A binder for this CpXC domain-containing protein from Eubacteriales faces a chemically mixed surface. The site is mostly loop, with a short helix and a little strand, and it sets aliphatic side chains and tyrosine rings among carboxylates and exposed backbone. The problem is to cover the nonpolar parts without leaving the polar groups cut off from water and unpaired.

Target sequence: MRVYCRCGNMLTNQLDPNDTEYYVYSDREWCEIQKNEYIHVLDIPYPRYNVWHCEKCGRITLFDDSYNLVKVYKPEE

Starting design, an 83-residue minibinder: SNTIRATVRFGDHVAIVEHDKRTGEYAIFVGPADDPSRAELLKRFHASELLEARRALHKRAFDPRARAALDGLRAFRQAEKAQ

The two are predicted to dock like this:
Amino acid sequence: MRVYCRCGNMLTNQLDPNDTEYYVYSDREWCEIQKNEYIHVLDIPYPRYNVWHCEKCGRITLFDDSYNLVKVYKPEE
Amino acid sequence: SNTIRATVRFGDHVAIVEHDKRTGEYAIFVGPADDPSRAELLKRFHASELLEARRALHKRAFDPRARAALDGLRAFRQAEKAQ
């Protein structure tokens, strides 16, 4: 998937690995993961939201689990 | 047979995940939720490639068929562990 940041930087998750995608869990999601004493890497769920970072301007783009745009956060000056 | 099957619905799509324990092969079919008999092969991979296949589906989760397949793999693994 490719998305242009508002600053013009092209964001993509197609590199493996990449520095664009962040795996961010709510405390509720984190608590569900921590219910298991041992967890296989395949059993770690993807988070409900997809969080992408723009390394050029510092914007954070939030997508839902179907990659619908939810919000863009701009860093303060 | 040594084939395990799970069916998962996501929106207007259904994913059917099959795993053959003899060969280690996974097959994921995706079709209309209202007509699962029309499901078509989306992805085939060996069990040793399961992490790579899951990552590939996640990178394409904007496509509802890939999203349904991803959910199907999660449900299949949860069902397998409950046995």

All structures and outcomes here are computed predictions, and none has been tested by experiment.

At the start, the binder's first helix lays Leu50, Leu51 and Arg54 against the target's Val41 and Leu42, and directs Arg55, His58 and Lys59 toward a region containing the target's Asp16, Glu21 and Tyr46. Ala61 and Phe62, in the following loop, meet target Tyr67. The second helix brings Leu70 to target Tyr46, and Arg77 and Lys81 to target Asp43. Each variant is made from, and compared with, the best design so far, called the incumbent.

Methionine in place of Arg77, in the binder's second helix, is predicted to be neutral for binding. The arginine lies against target His40, Leu42 and Asp43 and forms a salt bridge with the aspartate. Methionine retains only the Leu42 contact, which suggests that a long, flexible nonpolar chain can do much of the job in this setting. The edit is not kept.

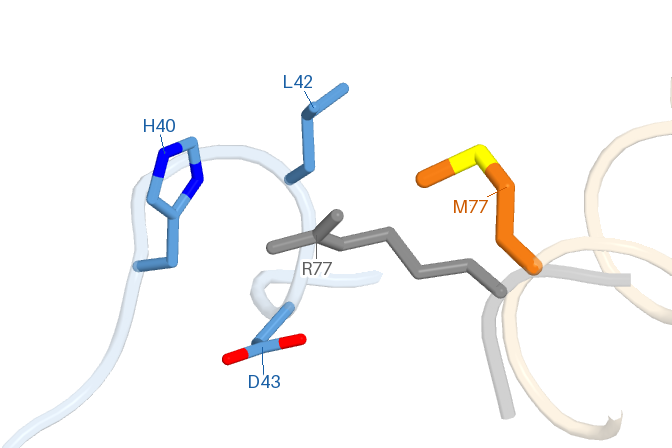
Methionine (orange) in place of binder Arg77 (gray), with target His40, Leu42 and Asp43 in blue. Here and below, any dashes link polar atoms that lie close in one sampled model; the discussion ignores those that don't recur across predictions.

The variant with leucine in place of Ala61 loses predicted affinity and is set aside. Both side chains reach from the binder's loop to target Tyr67, so the added bulk finds no new partner, while binder Leu51 comes away from target Val41. A larger residue here may shift how the first helix sits.

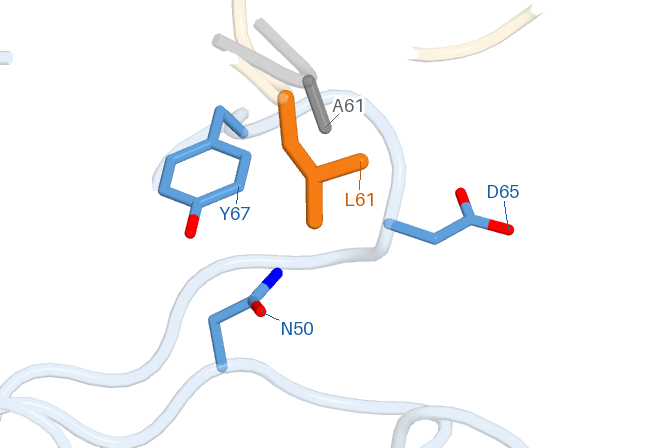
Leucine in place of binder Ala61, with target Asn50, Asp65 and Tyr67.

The computed binding call for phenylalanine in place of Leu50 is a large loss. The leucine, on the first helix, rests against target Leu42. With phenylalanine the binder cannot be placed reliably on the target, so there are no new contacts to read. Perhaps the rigid ring does not fit where the two leucines meet.

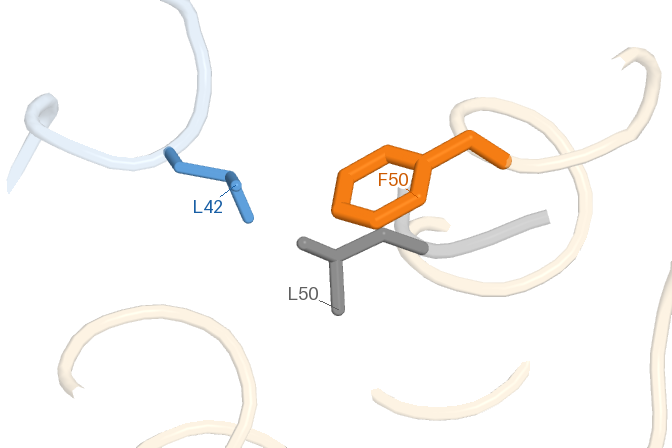
Phenylalanine in place of binder Leu50, with target Leu42.

Here tyrosine in place of Leu70 is examined, and modelled binding is essentially unaffected. This second-helix position stays against target Tyr46, and the tyrosine adds a hydrogen bond to the backbone of target Ile44. Binder Arg74 and Gln78 also gain hydrogen bonds to target Asp43, but binder Arg54 loses its own bond to Ile44. The changes may cancel, and leucine stays.

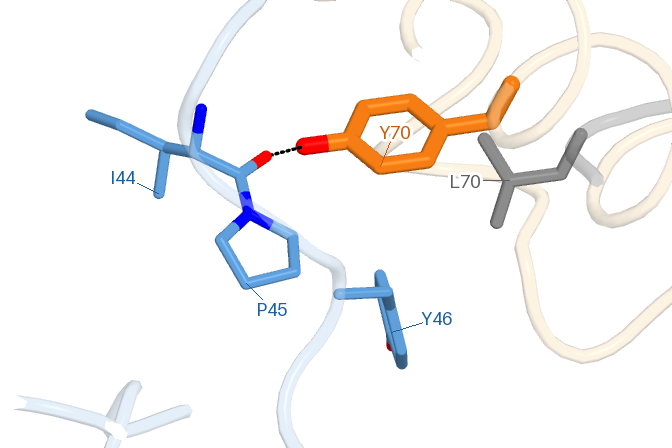
Tyrosine in place of binder Leu70, with target Ile44, Pro45 and Tyr46.

Given leucine in place of Arg55, the variant is expected to fall short of the incumbent in binding the target. The arginine, on the first helix, forms a salt bridge with target Asp16, whereas leucine has neither the charge nor any lasting contact. Binder Lys59 picks up a salt bridge to Asp16, apparently without making up the difference.

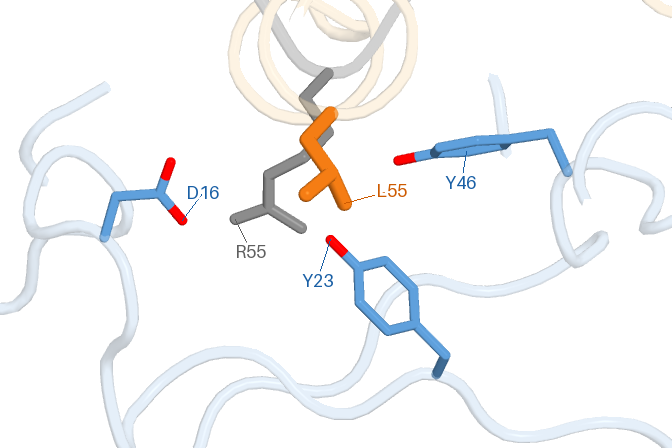
Leucine in place of binder Arg55, with target Asp16, Tyr23 and Tyr46.

Glutamine in place of Arg74 is predicted to be favorable for binding. This second-helix arginine only grazes target Pro45, and glutamine has no consistent partner on the target. Elsewhere, binder Arg55 and His58 gain hydrogen bonds to target Tyr23 and Asn50 respectively, and binder Lys59 exchanges packing against target Asp16 for a salt bridge. The benefit therefore seems indirect. This variant becomes the incumbent.

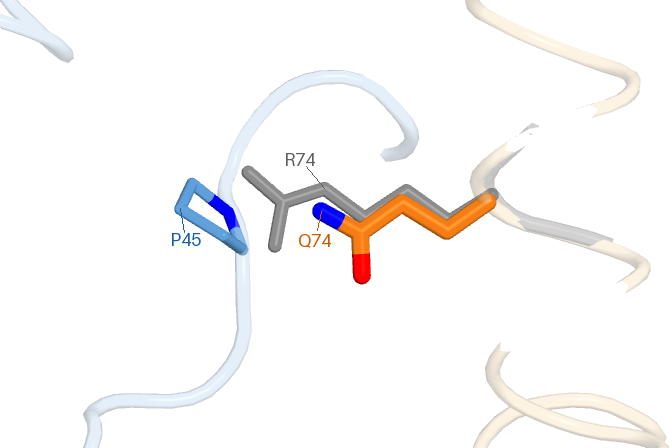
Glutamine in place of binder Arg74, with target Pro45.

With valine in place of Lys59, the binder loses a great deal of predicted affinity. From the end of the first helix, the lysine donates hydrogen bonds to the backbone of target Asn13 and Leu15 and pairs with Asp16. The valine variant yields no trustworthy bound structure. A short, branched hydrocarbon presumably lacks both the reach and the polar tip to hold this target loop.

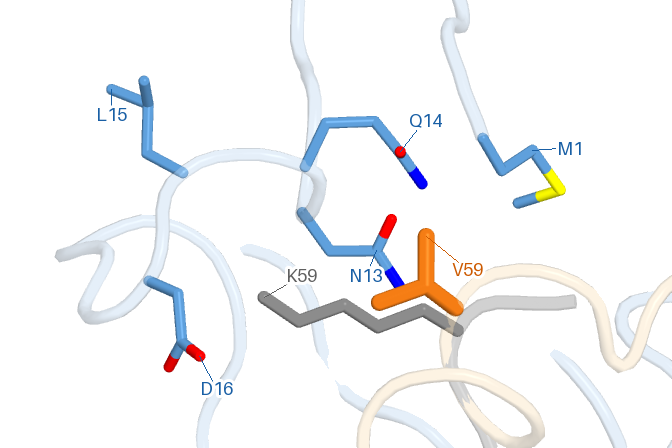
Valine in place of binder Lys59, overlaid on the incumbent's pose, with target Met1, Asn13, Gln14, Leu15 and Asp16.

For tyrosine in place of Phe10, the computed binding call is no change. The phenylalanine, on the binder's first strand, just brushes target Ser66, and the added hydroxyl makes a hydrogen bond to it. Among other shifts, binder Arg55 loses its bond to target Tyr23. A hydrogen bond at the rim may offer little beyond what water supplies, and the edit is dropped.

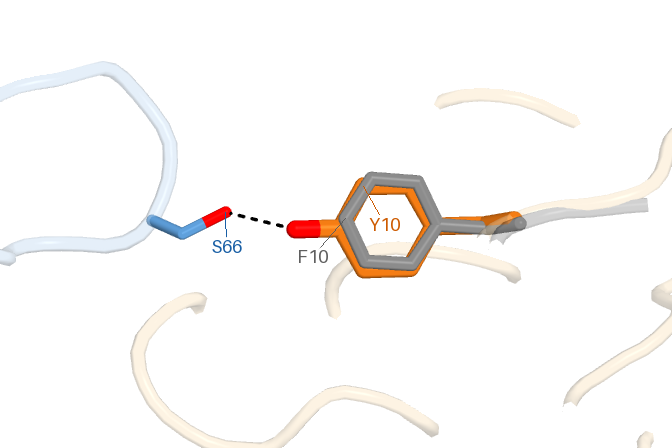
Tyrosine in place of binder Phe10, with target Ser66.

Isoleucine in place of Gln74 is examined next, and it leaves predicted binding about the same. Neither residue holds on to the target from this spot on the second helix. Binder Arg67 gains a salt bridge to target Asp65, while binder Arg55 and Lys59 give up contacts around target Asp16 and Tyr23. The position seems to accept polar or nonpolar side chains, and glutamine stays.

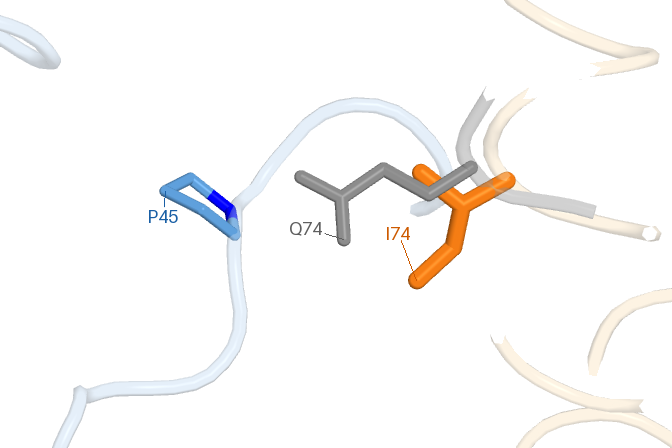
Isoleucine in place of binder Gln74, with target Pro45.

Given glycine in place of Arg77, the variant is expected to bind far less well than the incumbent. Removing the side chain removes the packing against target His40 and Leu42 along with the salt bridge to Asp43. Since methionine is tolerated in the starting design, lost packing is a likelier cause than lost charge alone. Glycine may also loosen the second helix.

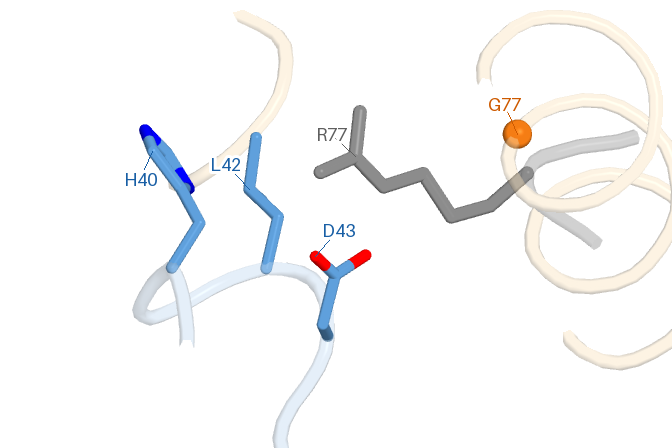
Glycine in place of binder Arg77, with target His40, Leu42 and Asp43.

Methionine in place of Arg55 is predicted to be strongly unfavorable for binding. In the incumbent, the arginine pairs with target Asp16 and hydrogen-bonds to Tyr23. Methionine merely leans on Tyr23, and binder Lys59 loses its bond to the backbone of target Asn13. As with leucine, a nonpolar chain appears to be a poor match for the carboxylate opposite.

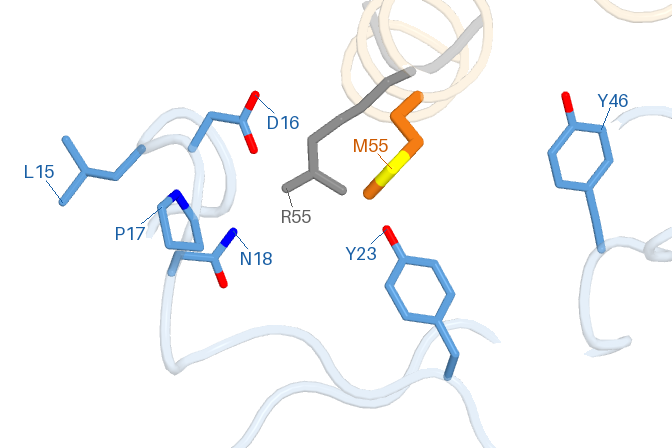
Methionine in place of binder Arg55, with target Leu15 through Asn18, Tyr23 and Tyr46.

The variant with asparagine in place of Arg60 gains predicted affinity. Neither side chain at this first-helix position makes lasting contact with the target. Binder His58 gains packing and a hydrogen bond with target Glu21, and binder Leu50 reaches target Val41 as Leu51 withdraws from it. These shifts do not clearly explain the gain. The variant becomes the incumbent, carrying both Asn60 and Gln74.

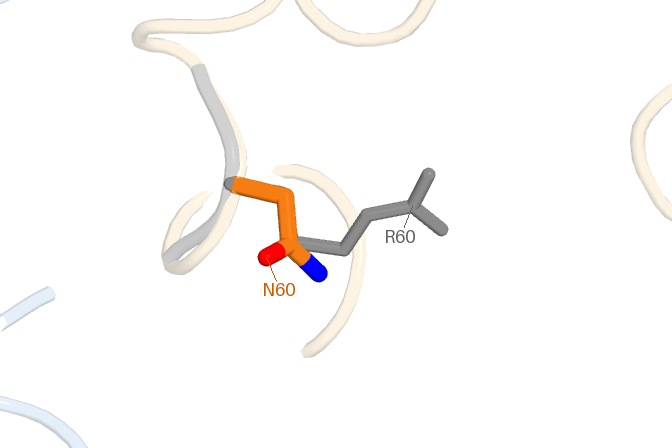
Asparagine in place of binder Arg60, with no target residue near enough to show.

The computed call for isoleucine in place of Ala61 is a large loss of binding. Isoleucine still touches target Tyr67, and binder Phe62 gains contact with target Trp52 and Phe63. However, binder His58 loses its hydrogen bond to Tyr67, and binder Phe76 leaves target Leu42. Together with the leucine result, this suggests that the loop has little room for bulk at position 61.

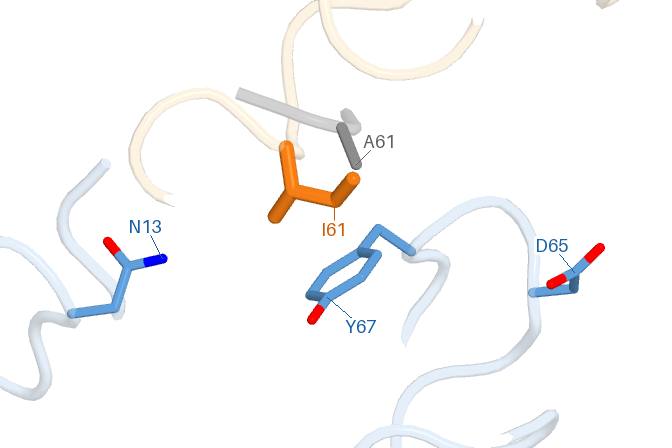
Isoleucine in place of binder Ala61, with target Asn13, Asp65 and Tyr67.

Here the edit is tyrosine in place of Arg77, and modelled binding is diminished by it. The ring lies against target Leu42 and Asp43, but the His40 contact disappears and a hydrogen bond replaces the salt bridge to Asp43. Binder Phe76 also parts from Leu42. Reaching that leucine is apparently not enough when the side chain is broad and rigid.

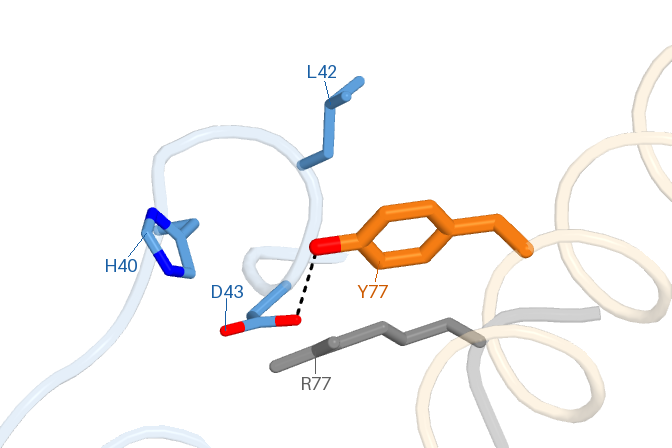
Tyrosine in place of binder Arg77, with target His40, Leu42 and Asp43.

With histidine in place of Arg55, the variant is expected to trail the incumbent in binding. Histidine makes a hydrogen bond to target Tyr46 but, being shorter and mostly uncharged, does not reproduce the salt bridge to Asp16. Leucine, methionine and histidine all forfeit that pairing and all fare worse, which points to it as the main contribution of Arg55.

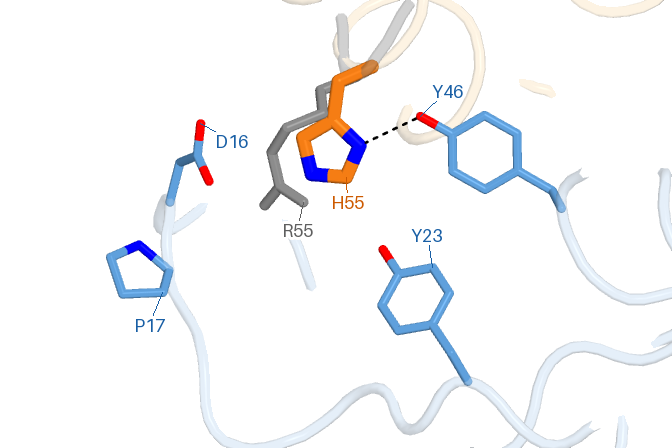
Histidine in place of binder Arg55, with target Asp16, Pro17, Tyr23 and Tyr46.

Glutamine in place of Arg77 is computed to be highly unfavorable for binding. It gives up target His40 and the salt bridge to Asp43, and scarcely reaches Leu42. Binder His58 also loses hold of target Glu21. Glutamine is close to methionine in size, so its polar amide may be the difficulty, offering neither good nonpolar packing nor a positive charge.

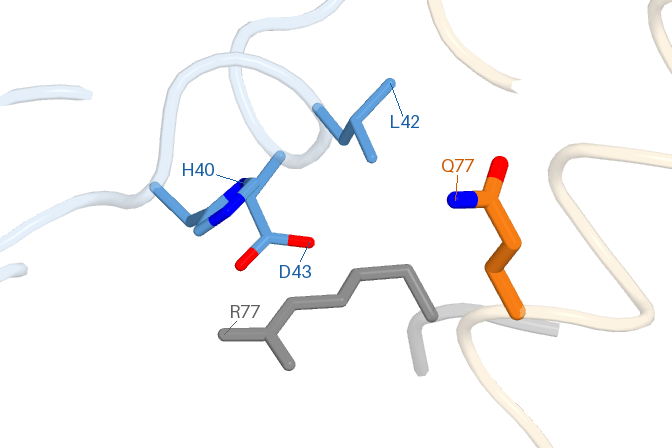
Glutamine in place of binder Arg77, with target His40, Leu42 and Asp43.

The variant with tryptophan in place of His58 gains predicted affinity. The histidine, on the first helix, hydrogen-bonds to target Glu21 and Tyr67 and rests against Glu21 and Tyr46. Tryptophan instead settles against target Tyr23, Pro45, Tyr46 and Pro47, with a hydrogen bond to Tyr23. Proline and tyrosine rings are good partners for a broad indole, and this packing plausibly outweighs the polar contacts surrendered. The edit is kept.

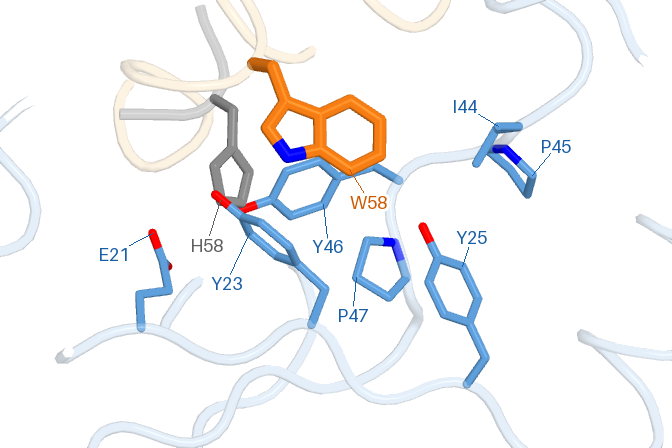
Tryptophan in place of binder His58, with target Glu21, Tyr23, Tyr25 and Ile44 through Pro47.

The best design overall has tryptophan in place of His58, asparagine in place of Arg60 and glutamine in place of Arg74. It is predicted to bind far better than the start, and its interface is modelled with confidence.

Final sequence: SNTIRATVRFGDHVAIVEHDKRTGEYAIFVGPADDPSRAELLKRFHASELLEARRALWKNAFDPRARAALDGLQAFRQAEKAQ

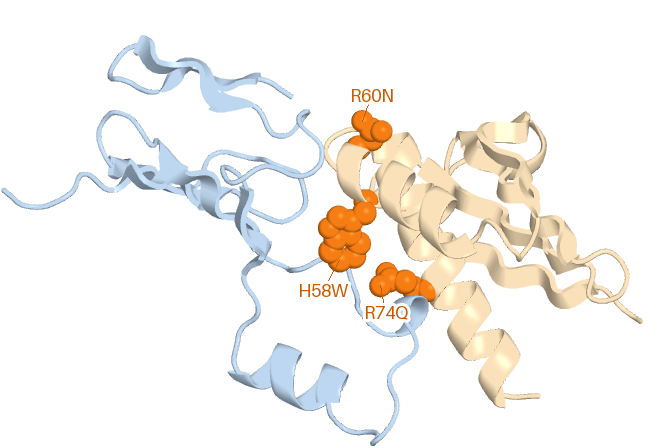
The whole final complex, with the target in pale blue, the binder in pale orange, and binder Trp58, Asn60 and Gln74 as orange spheres.

Against this target, the predictions favor a first helix that matches each patch with its own chemistry. Binder position 58 suits tryptophan, set among the target's tyrosine and proline rings. Positions 55 and 59 call for long, positively charged side chains, arginine for target Asp16 and lysine for both that carboxylate and the neighboring backbone. Leucine at 50 fits against target Leu42. On the second helix, position 77 favors a long, flexible chain that covers the same leucine: arginine also pairs with target Asp43, while methionine matches it in the starting design, the only setting where it is tried.

Binder Leu51, Arg54, Phe62, Arg67, Leu73 and Lys81 also contact the target in the final model, but they are never varied, so their importance is untested. Uncharged residues are preferred to arginine at 60 and 74, probably for indirect reasons, although Gln74 does touch target Pro45 in the final design. Tyrosine at 10 or 70 adds a hydrogen bond with no predicted benefit. The predictions argue against phenylalanine at 50, bulky aliphatic residues in place of the small Ala61, uncharged replacements at 55 or 59, and glycine, glutamine or tyrosine at 77.